Client: My target is the ribosome maturation factor RimM from Thermotogales. Where does my 79-residue minibinder sit on it?

Target sequence: MMRRVEDLLKDKIPYGILSNTHGLNGDLKLYLFSNMPELVEKITEAVAYNESQKKFVIVKFSKVRKASDYFIVHLTGIDTISEAEKLKGFIIYLDKSFFPKSKDGEYYFFEILNAEVYDNAGEFIGIVEDIIETGNNDVIVVKKEKEEVLIPVIERYILKIDKEAKKIIVNMPEWLE

Starting binder sequence: MIEEMDKEDAYDIFGSGLPQLFNAFPGLFDDLYERMLEIAEKIEEGDEEDFEEIIEEIRELFEDLQREINRLFRKRRFQ

The predicted pose of the binder on its target:
């Protein structure tokens, strides 16, 4: 069960939550997590998932309109209040391909969070646990067991970021010993 | 910008949506998860005079969740 959920949500990004029904024809309120509301009009298919129920549904958006702090959506085949009620609380997930691709020299936090970090000799340094934004550059927090190593995301220390494999090769900073 | 989330939506999101989102991504939202548990305790204590405060705490939790998710989707330039 848990392995299937991880496969289902691999490369999926939580976009919003279906909160309540709207009207009598199966419409639902969608509250977005994302500050990119323009994507809602580009959605044709998405994964709707509820971890508590372990229930997964592929949904198709047939109509979308902006309301106050939420959208009202109609999902293909969900035409009654009774049917819509079954989807309250489901999270809408989008594939990472819905987001503009990061170019060489760019990354999204989600692309490197939980990435495996190795030094240039191939030794495992740890897993990216967090990313700290500073006024100059980002710093990755790399954790192995109970130890943390802070590595600035700059060319001197970051030799390679393989976003597909979620691997980062670093040249270890001297001050971290 | 969740100023217009009505109390029914807030309770639905809090009760059925947020727990399963946090359970789907263990370890990712730990601080928010702890705040969710604190709010749940206040609801179970049944303080009716705190009802409006509880709704506002749920809205604030949702806003903080939005900020964290949007942080994950921030595009950065490699220096």
């Amino acid at each position: 069960m848990m392995r299937r959920v991880e496969d289902l949500l691999k490369d999926k990004i939580p976009y919003g939550i279906l909160s309540n029904t709207h009207g009598l024809n199966g419409d639902l309120k969608l509250y977005l997590f994302s500050n990119m509301p323009e994507l809602v009009e580009k959605i044709t298919e998405a994964v709707a998932y509820n971890e508590s129920q372990k229930k997964f549904v592929i949904v198709k958006f047939s109509k979308v309109r902006k309301a106050s702090d939420y959208f009202i959506v109609h999902l293909t085949g969900i035409d009654t209040i009774s049917e819509a009620e079954k989807l309250k609380g489901f999270i809408i997930y989008l594939d990472k391909s819905f987001f503009p691709k990061s170019k060489d020299g760019e990354y999204y936090f989600f692309e490197i969070l939980n990435a495996e970090v190795y030094d240039n000799a191939g030794e495992f340094i740890g897993i990216v646990e967090d990313i700290i934004e500073t006024g100059n550059n980002d710093v990755i927090v790399v954790k192995k067991e109970k130890e943390e190593v802070l590595i600035p995301v700059i060319e001197r220390y970051i030799l390679k970021i393989d976003k597909e494999a979620k691997k980062i090769i670093v040249n270890m900073p001297e001050w971290l010993e | 910008m969740i100023e217009e989330m009505d109390k029914e939506d807030a309770y639905d999101i809090f009760g059925s949506g947020l727990p399963q989102l946090f359970n789907a991504f263990p370890g990712l939202f730990d601080d928010l998860y702890e705040r969710m548990l604190e709010i749940a305790e206040k609801i179970e204590e049944g303080d009716e005079e705190d009802f409006e405060e509880i709704i506002e705490e749920i809205r604030e939790l949702f806003e903080d969740l939005q900020r964290e998710i949007n942080r994950l989707f921030r595009k950065r330039r490699f220096q």

Consultant: The binder's first and third helices cover the surface around target Tyr31, Phe33 and Ile91. Its tail runs past target Tyr107, Phe109 and several acidic residues toward Val153 and Ile161. All structures and binding effects here are computed, and only experiments could confirm them. Each design is compared with the parent sequence, the best one so far.

Client: What happens with leucine in place of binder Ser16, serine in place of Gly17, tyrosine in place of Phe25 and glutamine in place of Arg76?

Consultant: Predicted binding is essentially unchanged, so the parent sequence stays. Gln76 keeps the backbone hydrogen bond to target Tyr107 but loses arginine's salt bridges to Glu133 and Asp138. New contacts from Leu16 and Ser17 around target Gly89 may compensate.

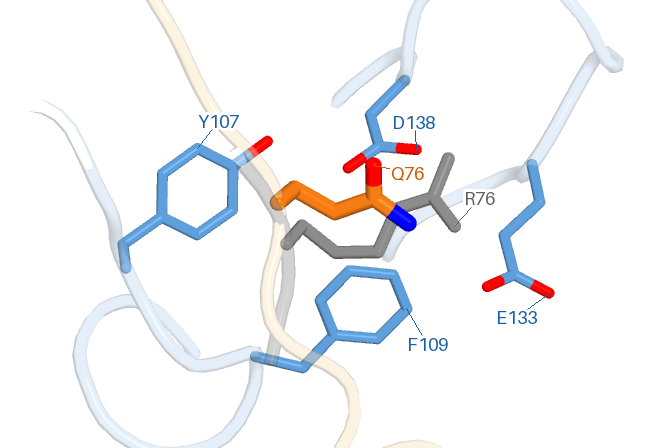
Glutamine (orange) in place of binder Arg76 (gray), with target Tyr107, Phe109, Glu133 and Asp138 (blue). Dashes in these pictures mark polar contacts in a single prediction; only those that persist from model to model count as bonds in the text.

Client: And threonine in place of Ile2, with lysine in place of Arg71?

Consultant: Predicted binding is reduced. Lys71 preserves the salt bridge to target Asp130 and the hydrogen bond to Ile131, but no longer lies against Phe109, which may suit arginine's flat guanidinium better. Near Thr2, binder Glu4 also loses its hydrogen bonds, so either substitution could be responsible.

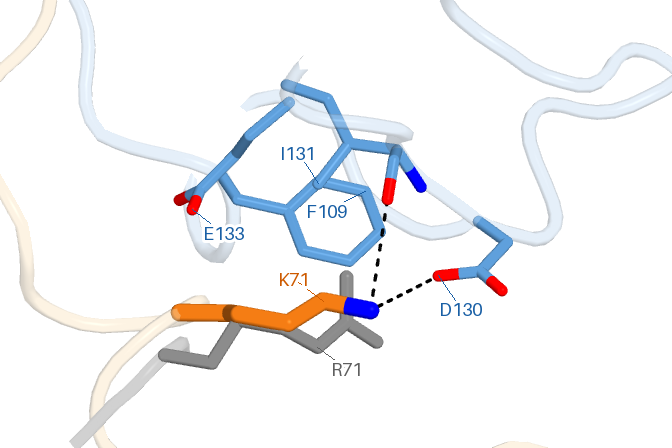
Lysine in place of Arg71, with target Phe109, Asp130, Ile131 and Glu133.

Client: What about glutamate in place of Asn70 and alanine in place of Arg77?

Consultant: That is a poorer predicted binder. Asn70 hydrogen-bonds to the target backbone at Phe33 and Asn35, whereas glutamate, lacking a side-chain donor, only grazes Asn35. Ala77 also gives up a salt bridge to target Glu106.

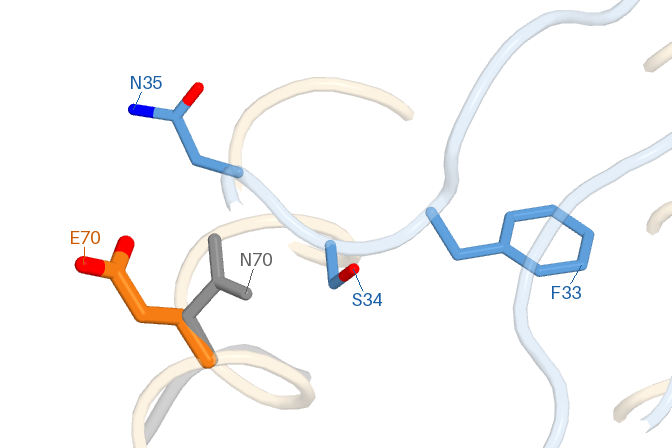
Glutamate in place of Asn70, with target Phe33, Ser34 and Asn35.

Client: Suppose we have glutamate in place of Leu21, tyrosine in place of Asn23, valine in place of Arg74 and methionine in place of Phe78?

Consultant: Predicted binding is far weaker, and the binder cannot be placed reliably. In the parent sequence, Leu21 nestles among target Pro14, Phe33 and Ile91, where burying a charge would probably be costly. Valine also cannot reproduce Arg74's salt bridge to target Glu133.

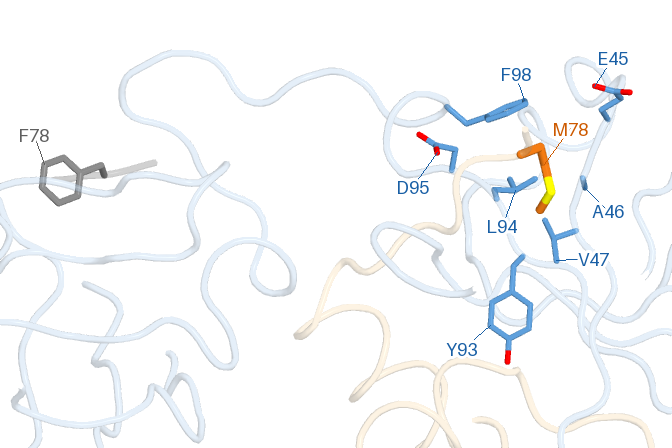
Methionine in place of Phe78, with the variant overlaid on the parent's pose and target Val47, Tyr93, Leu94 and Phe98 drawn.

Client: How about valine in place of Ile2 and leucine in place of Lys75?

Consultant: Predicted binding is about the same, and neither is kept. Position 2 stays peripheral. Leu75 loses the salt bridge to target Glu106 but still rests against Ser102, Glu106 and Tyr108, adding Tyr107. Packing may therefore serve as well as charge here.

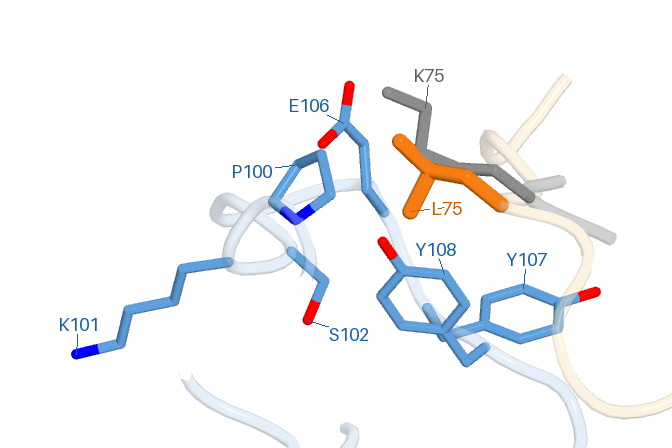
Leucine in place of Lys75, with target Ser102, Glu106, Tyr107 and Tyr108.

Client: What of leucine in place of Phe25, histidine in place of Gln66, arginine in place of Asn70 and aspartate in place of Gln79?

Consultant: Predicted binding is greatly reduced, with no dependable bound arrangement. The amides of Gln66 and Asn70 normally bond to the target backbone at Leu32, Phe33 and Asn35. A ring and a long cation may fit that geometry badly, though the other substitutions could contribute.

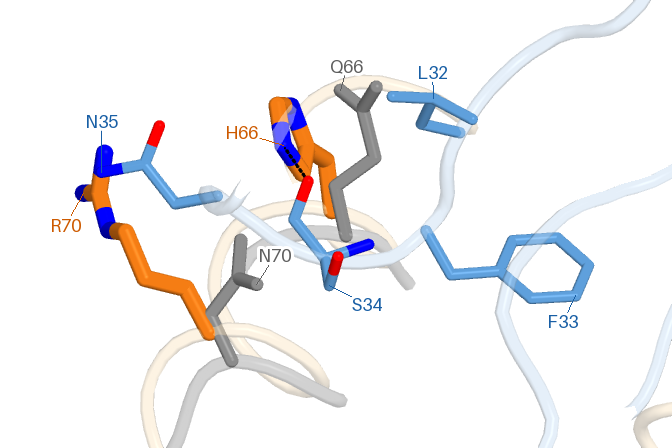
Arginine in place of Asn70 and histidine in place of Gln66, with target Leu32 through Asn35.

Client: And arginine in place of Met5, with isoleucine in place of Phe73?

Consultant: Predicted binding is weaker. Arg5 abandons methionine's contact with target Tyr31, and neighbouring binder Glu4 loses its hydrogen bonds. Ile73 keeps target Phe110 but trades target Ile13 for Ser34, Met36 and Phe99. The new contacts apparently do not repay the losses.

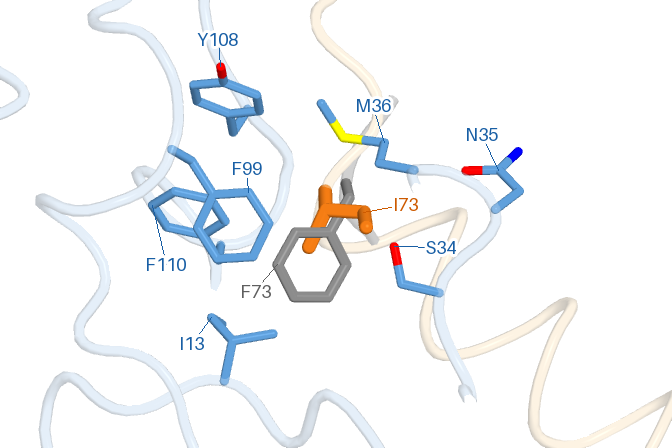
Isoleucine in place of Phe73, with target Ile13, Met36, Phe99 and Phe110.

Client: What do leucine in place of Gln20 and alanine in place of Phe78 do?

Consultant: They give a much poorer predicted binder. Leucine cannot make glutamine's hydrogen bonds to the target backbone at Glu51 and Gly89. Ala78 retains its backbone bond to target Gly105 but falls short of Val153 and Ile161. Both a polar and a hydrophobic anchor seem compromised.

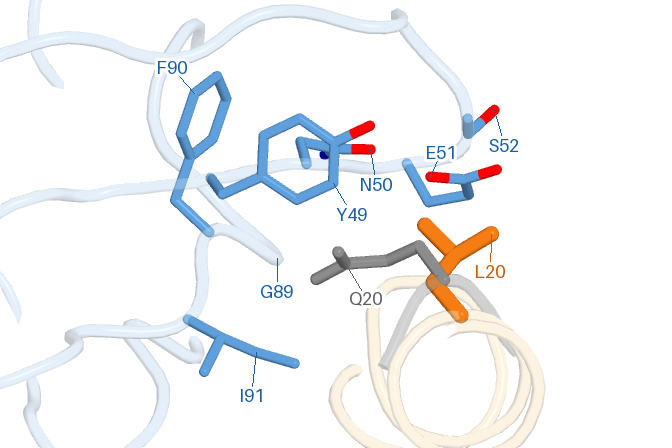
Leucine in place of Gln20, with target Asn50, Glu51, Gly89 and Ile91.

Client: And arginine in place of Leu72, with isoleucine in place of Phe78?

Consultant: Predicted binding is roughly unchanged, so the parent sequence stands. Ile78 reaches target Val153 and Ile161 as phenylalanine does, plus Ile154 and Ile158, suggesting that hydrophobic bulk suffices without a ring. Arg72 exchanges a backbone bond to target Phe110 for contact with Phe109.

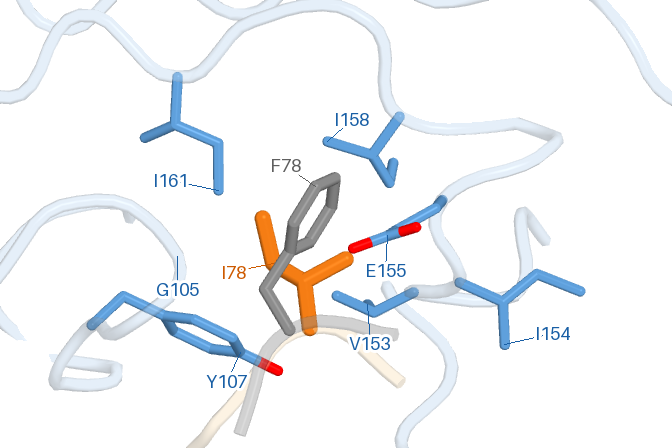
Isoleucine in place of Phe78, with target Val153, Ile154, Ile158 and Ile161.

Client: What about asparagine in place of both Glu4 and Gln20?

Consultant: Predicted binding is improved, and this becomes the parent sequence. Binder Asn20, one carbon shorter, gives up target Glu51 but gains hydrogen bonds to Asn50 and Ser52 while keeping Gly89. Asn4 preserves the bonds to target Ser68 and Asp69. The richer network at position 20 is a plausible cause, though neither substitution appears alone.

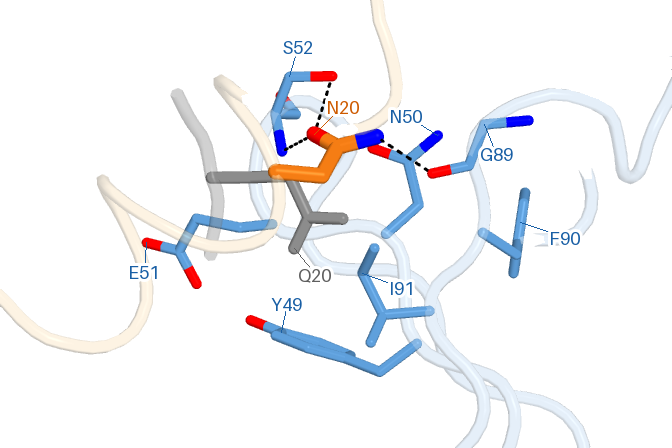
Asparagine in place of Gln20, with target Asn50, Ser52, Gly89 and Ile91.

Client: How does aspartate in place of Lys75 fare, with tyrosine in place of Arg76?

Consultant: Predicted binding is sharply reduced, leaving the binder's placement uncertain. Lys75 and Arg76 pair with target Glu106 and Asp138, respectively. Removing both positive charges and adding a negative one probably makes the tail a poor match for this acidic surface.

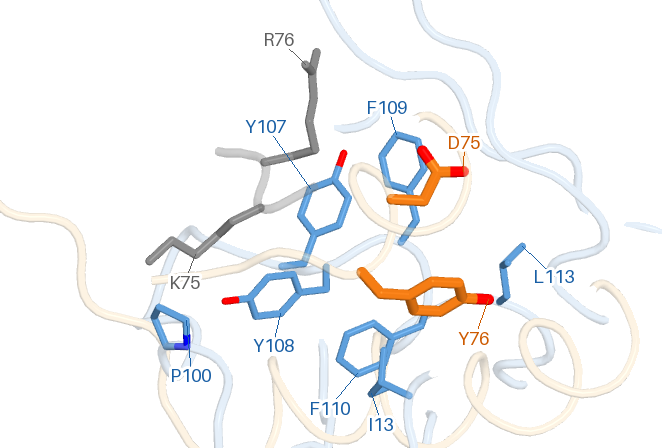
Aspartate in place of Lys75 and tyrosine in place of Arg76, overlaid on the parent's pose, with target Tyr107 through Phe110.

Client: And glutamine in place of Asp9, with methionine in place of Arg74?

Consultant: This design is a poorer predicted binder. Gln9 still touches target Tyr31 but loses the hydrogen bond to it and the salt bridge to Lys29. Met74 forfeits the salt bridge to target Glu133. Losing either charge pair could explain the result.

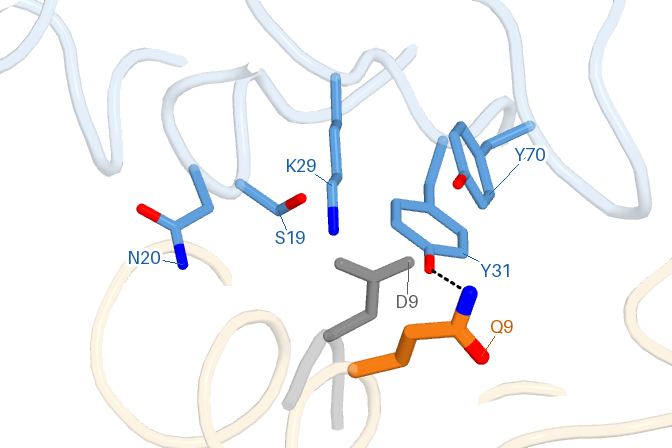
Glutamine in place of Asp9, with target Ser19, Lys29 and Tyr31.

Client: What follows from glutamate in place of Asp12 and leucine in place of Phe62?

Consultant: Weaker predicted binding. The longer Glu12 keeps the salt bridge to target Lys88 but misses the hydrogen bond to target Asn20. Leu62 loses phenylalanine's contact with target Phe33 and finds no lasting replacement. Preserving charge or hydrophobicity may not suffice when reach changes.

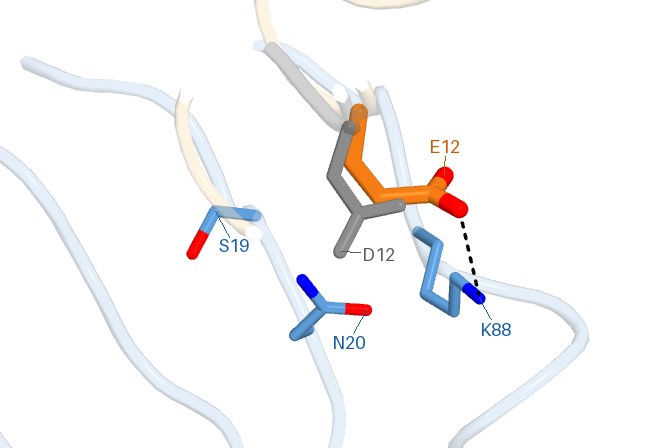
Glutamate in place of Asp12, with target Ser19, Asn20 and Lys88.

Client: And valine in place of both binder Ile13 and Leu72?

Consultant: Predicted binding is reduced. The smaller Val13 only brushes target Ser19 and Tyr31, where isoleucine sits snugly. Val72 gains contacts with target Phe109 and Phe110, so looser packing at position 13 seems the likelier cause.

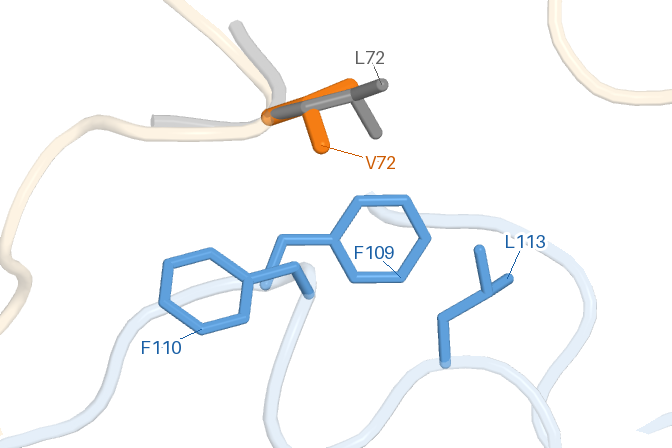
Valine in place of Leu72, with target Phe109, Phe110 and Leu113.

Client: What about proline in place of Ser16, alanine in place of Leu65, valine in place of Gln66 and tyrosine in place of Arg71?

Consultant: Predicted binding is much weaker. Ala65 no longer reaches target Phe33, Val66 loses the hydrogen bond to target Leu32, and Tyr71 keeps target Phe109 without arginine's bonds to Asp130 and Ile131. Proline may also strain the first helix.

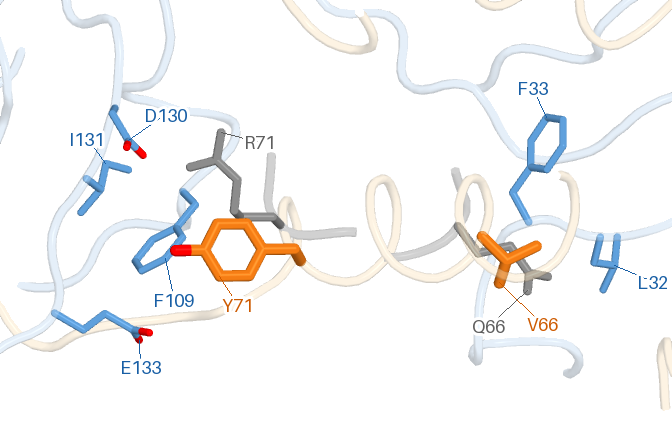
Tyrosine in place of Arg71 and valine in place of Gln66, with target Leu32, Phe33, Phe109 and Asp130.

Client: And serine in place of Asp9, valine in place of Ile13, aspartate in place of Asn20 and methionine in place of Arg71, all in the binder?

Consultant: The result is a far poorer predicted binder. Ser9 and Met71 lose the salt bridges to target Lys29 and Asp130. Asp20 shifts toward target Glu51, losing its bonds to Asn50 and Gly89, perhaps for want of an amide donor. Val13 slips away from target Ser19.

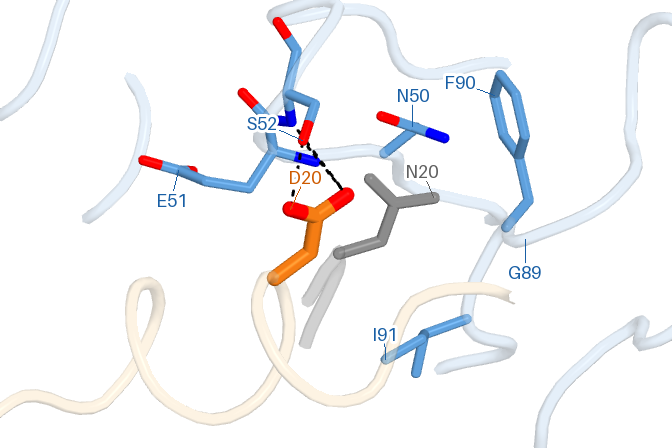
Aspartate in place of binder Asn20, with target Asn50, Glu51, Ser52 and Gly89.

Client: What happens with glycine in place of Met1, histidine in place of Phe25, tyrosine in place of Phe73 and leucine in place of Lys75?

Consultant: Predicted binding is stronger, and all four are kept. His25 adds a hydrogen bond to target Tyr93 while still lying against it. Tyr73 retains target Ile13 and Phe110 and adds Pro14. Leu75 preserves lysine's packing without the salt bridge, and Gly1 remains marginal. The new ring contacts may explain the gain, but no substitution is isolated.

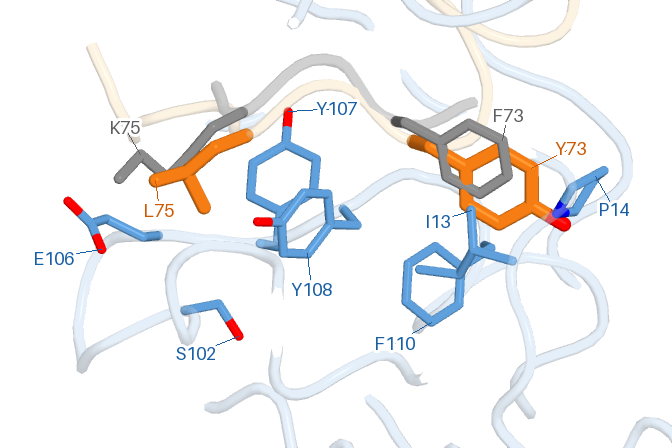
Leucine in place of Lys75 and tyrosine in place of Phe73, with target Ile13, Pro14, Glu106, Tyr108 and Phe110.

Client: Which design is best overall?

Consultant: That last one, a far better predicted binder than the start. It carries Gly1, Asn4, Asn20, His25, Tyr73 and Leu75: GIENMDKEDAYDIFGSGLPNLFNAHPGLFDDLYERMLEIAEKIEEGDEEDFEEIIEEIRELFEDLQREINRLYRLRRFQ

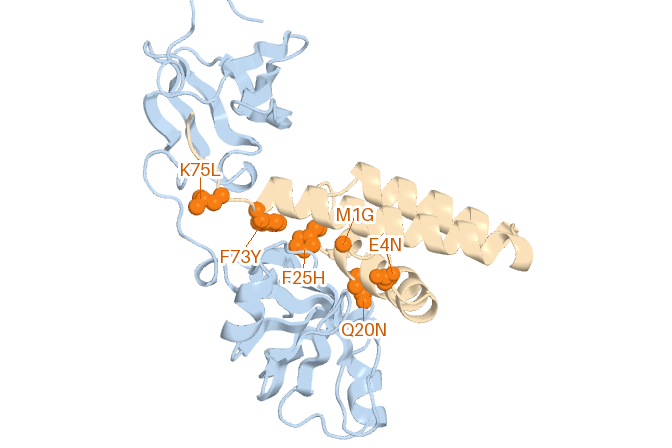
The final complex, with the target pale blue, the binder pale orange and side chains that differ from the start as orange spheres.

Client: So what does this target want from a binder?

Consultant: The predictions favor substantial hydrophobic side chains at binder positions 13, 21, 62, 65 and 69, covering the surface around target Tyr31 and Phe33. They also favor rings at 25 and 73, and phenylalanine or isoleucine at 78.

Around that packing, they favor polar groups of matching reach: aspartates at 9 and 12 for the target's lysines, asparagine at 20, amides at 66 and 70, and arginines at 71, 74 and 76 for its acidic patch. Position 75 accepts leucine, and 76 tolerates glutamine in one combination.

Since substitutions come in groups, each preference is an inference. On that basis, avoid shrinking the hydrophobic anchors, removing the charges at 9, 71 and 74, or putting acids at 20, 21, 70 and 75.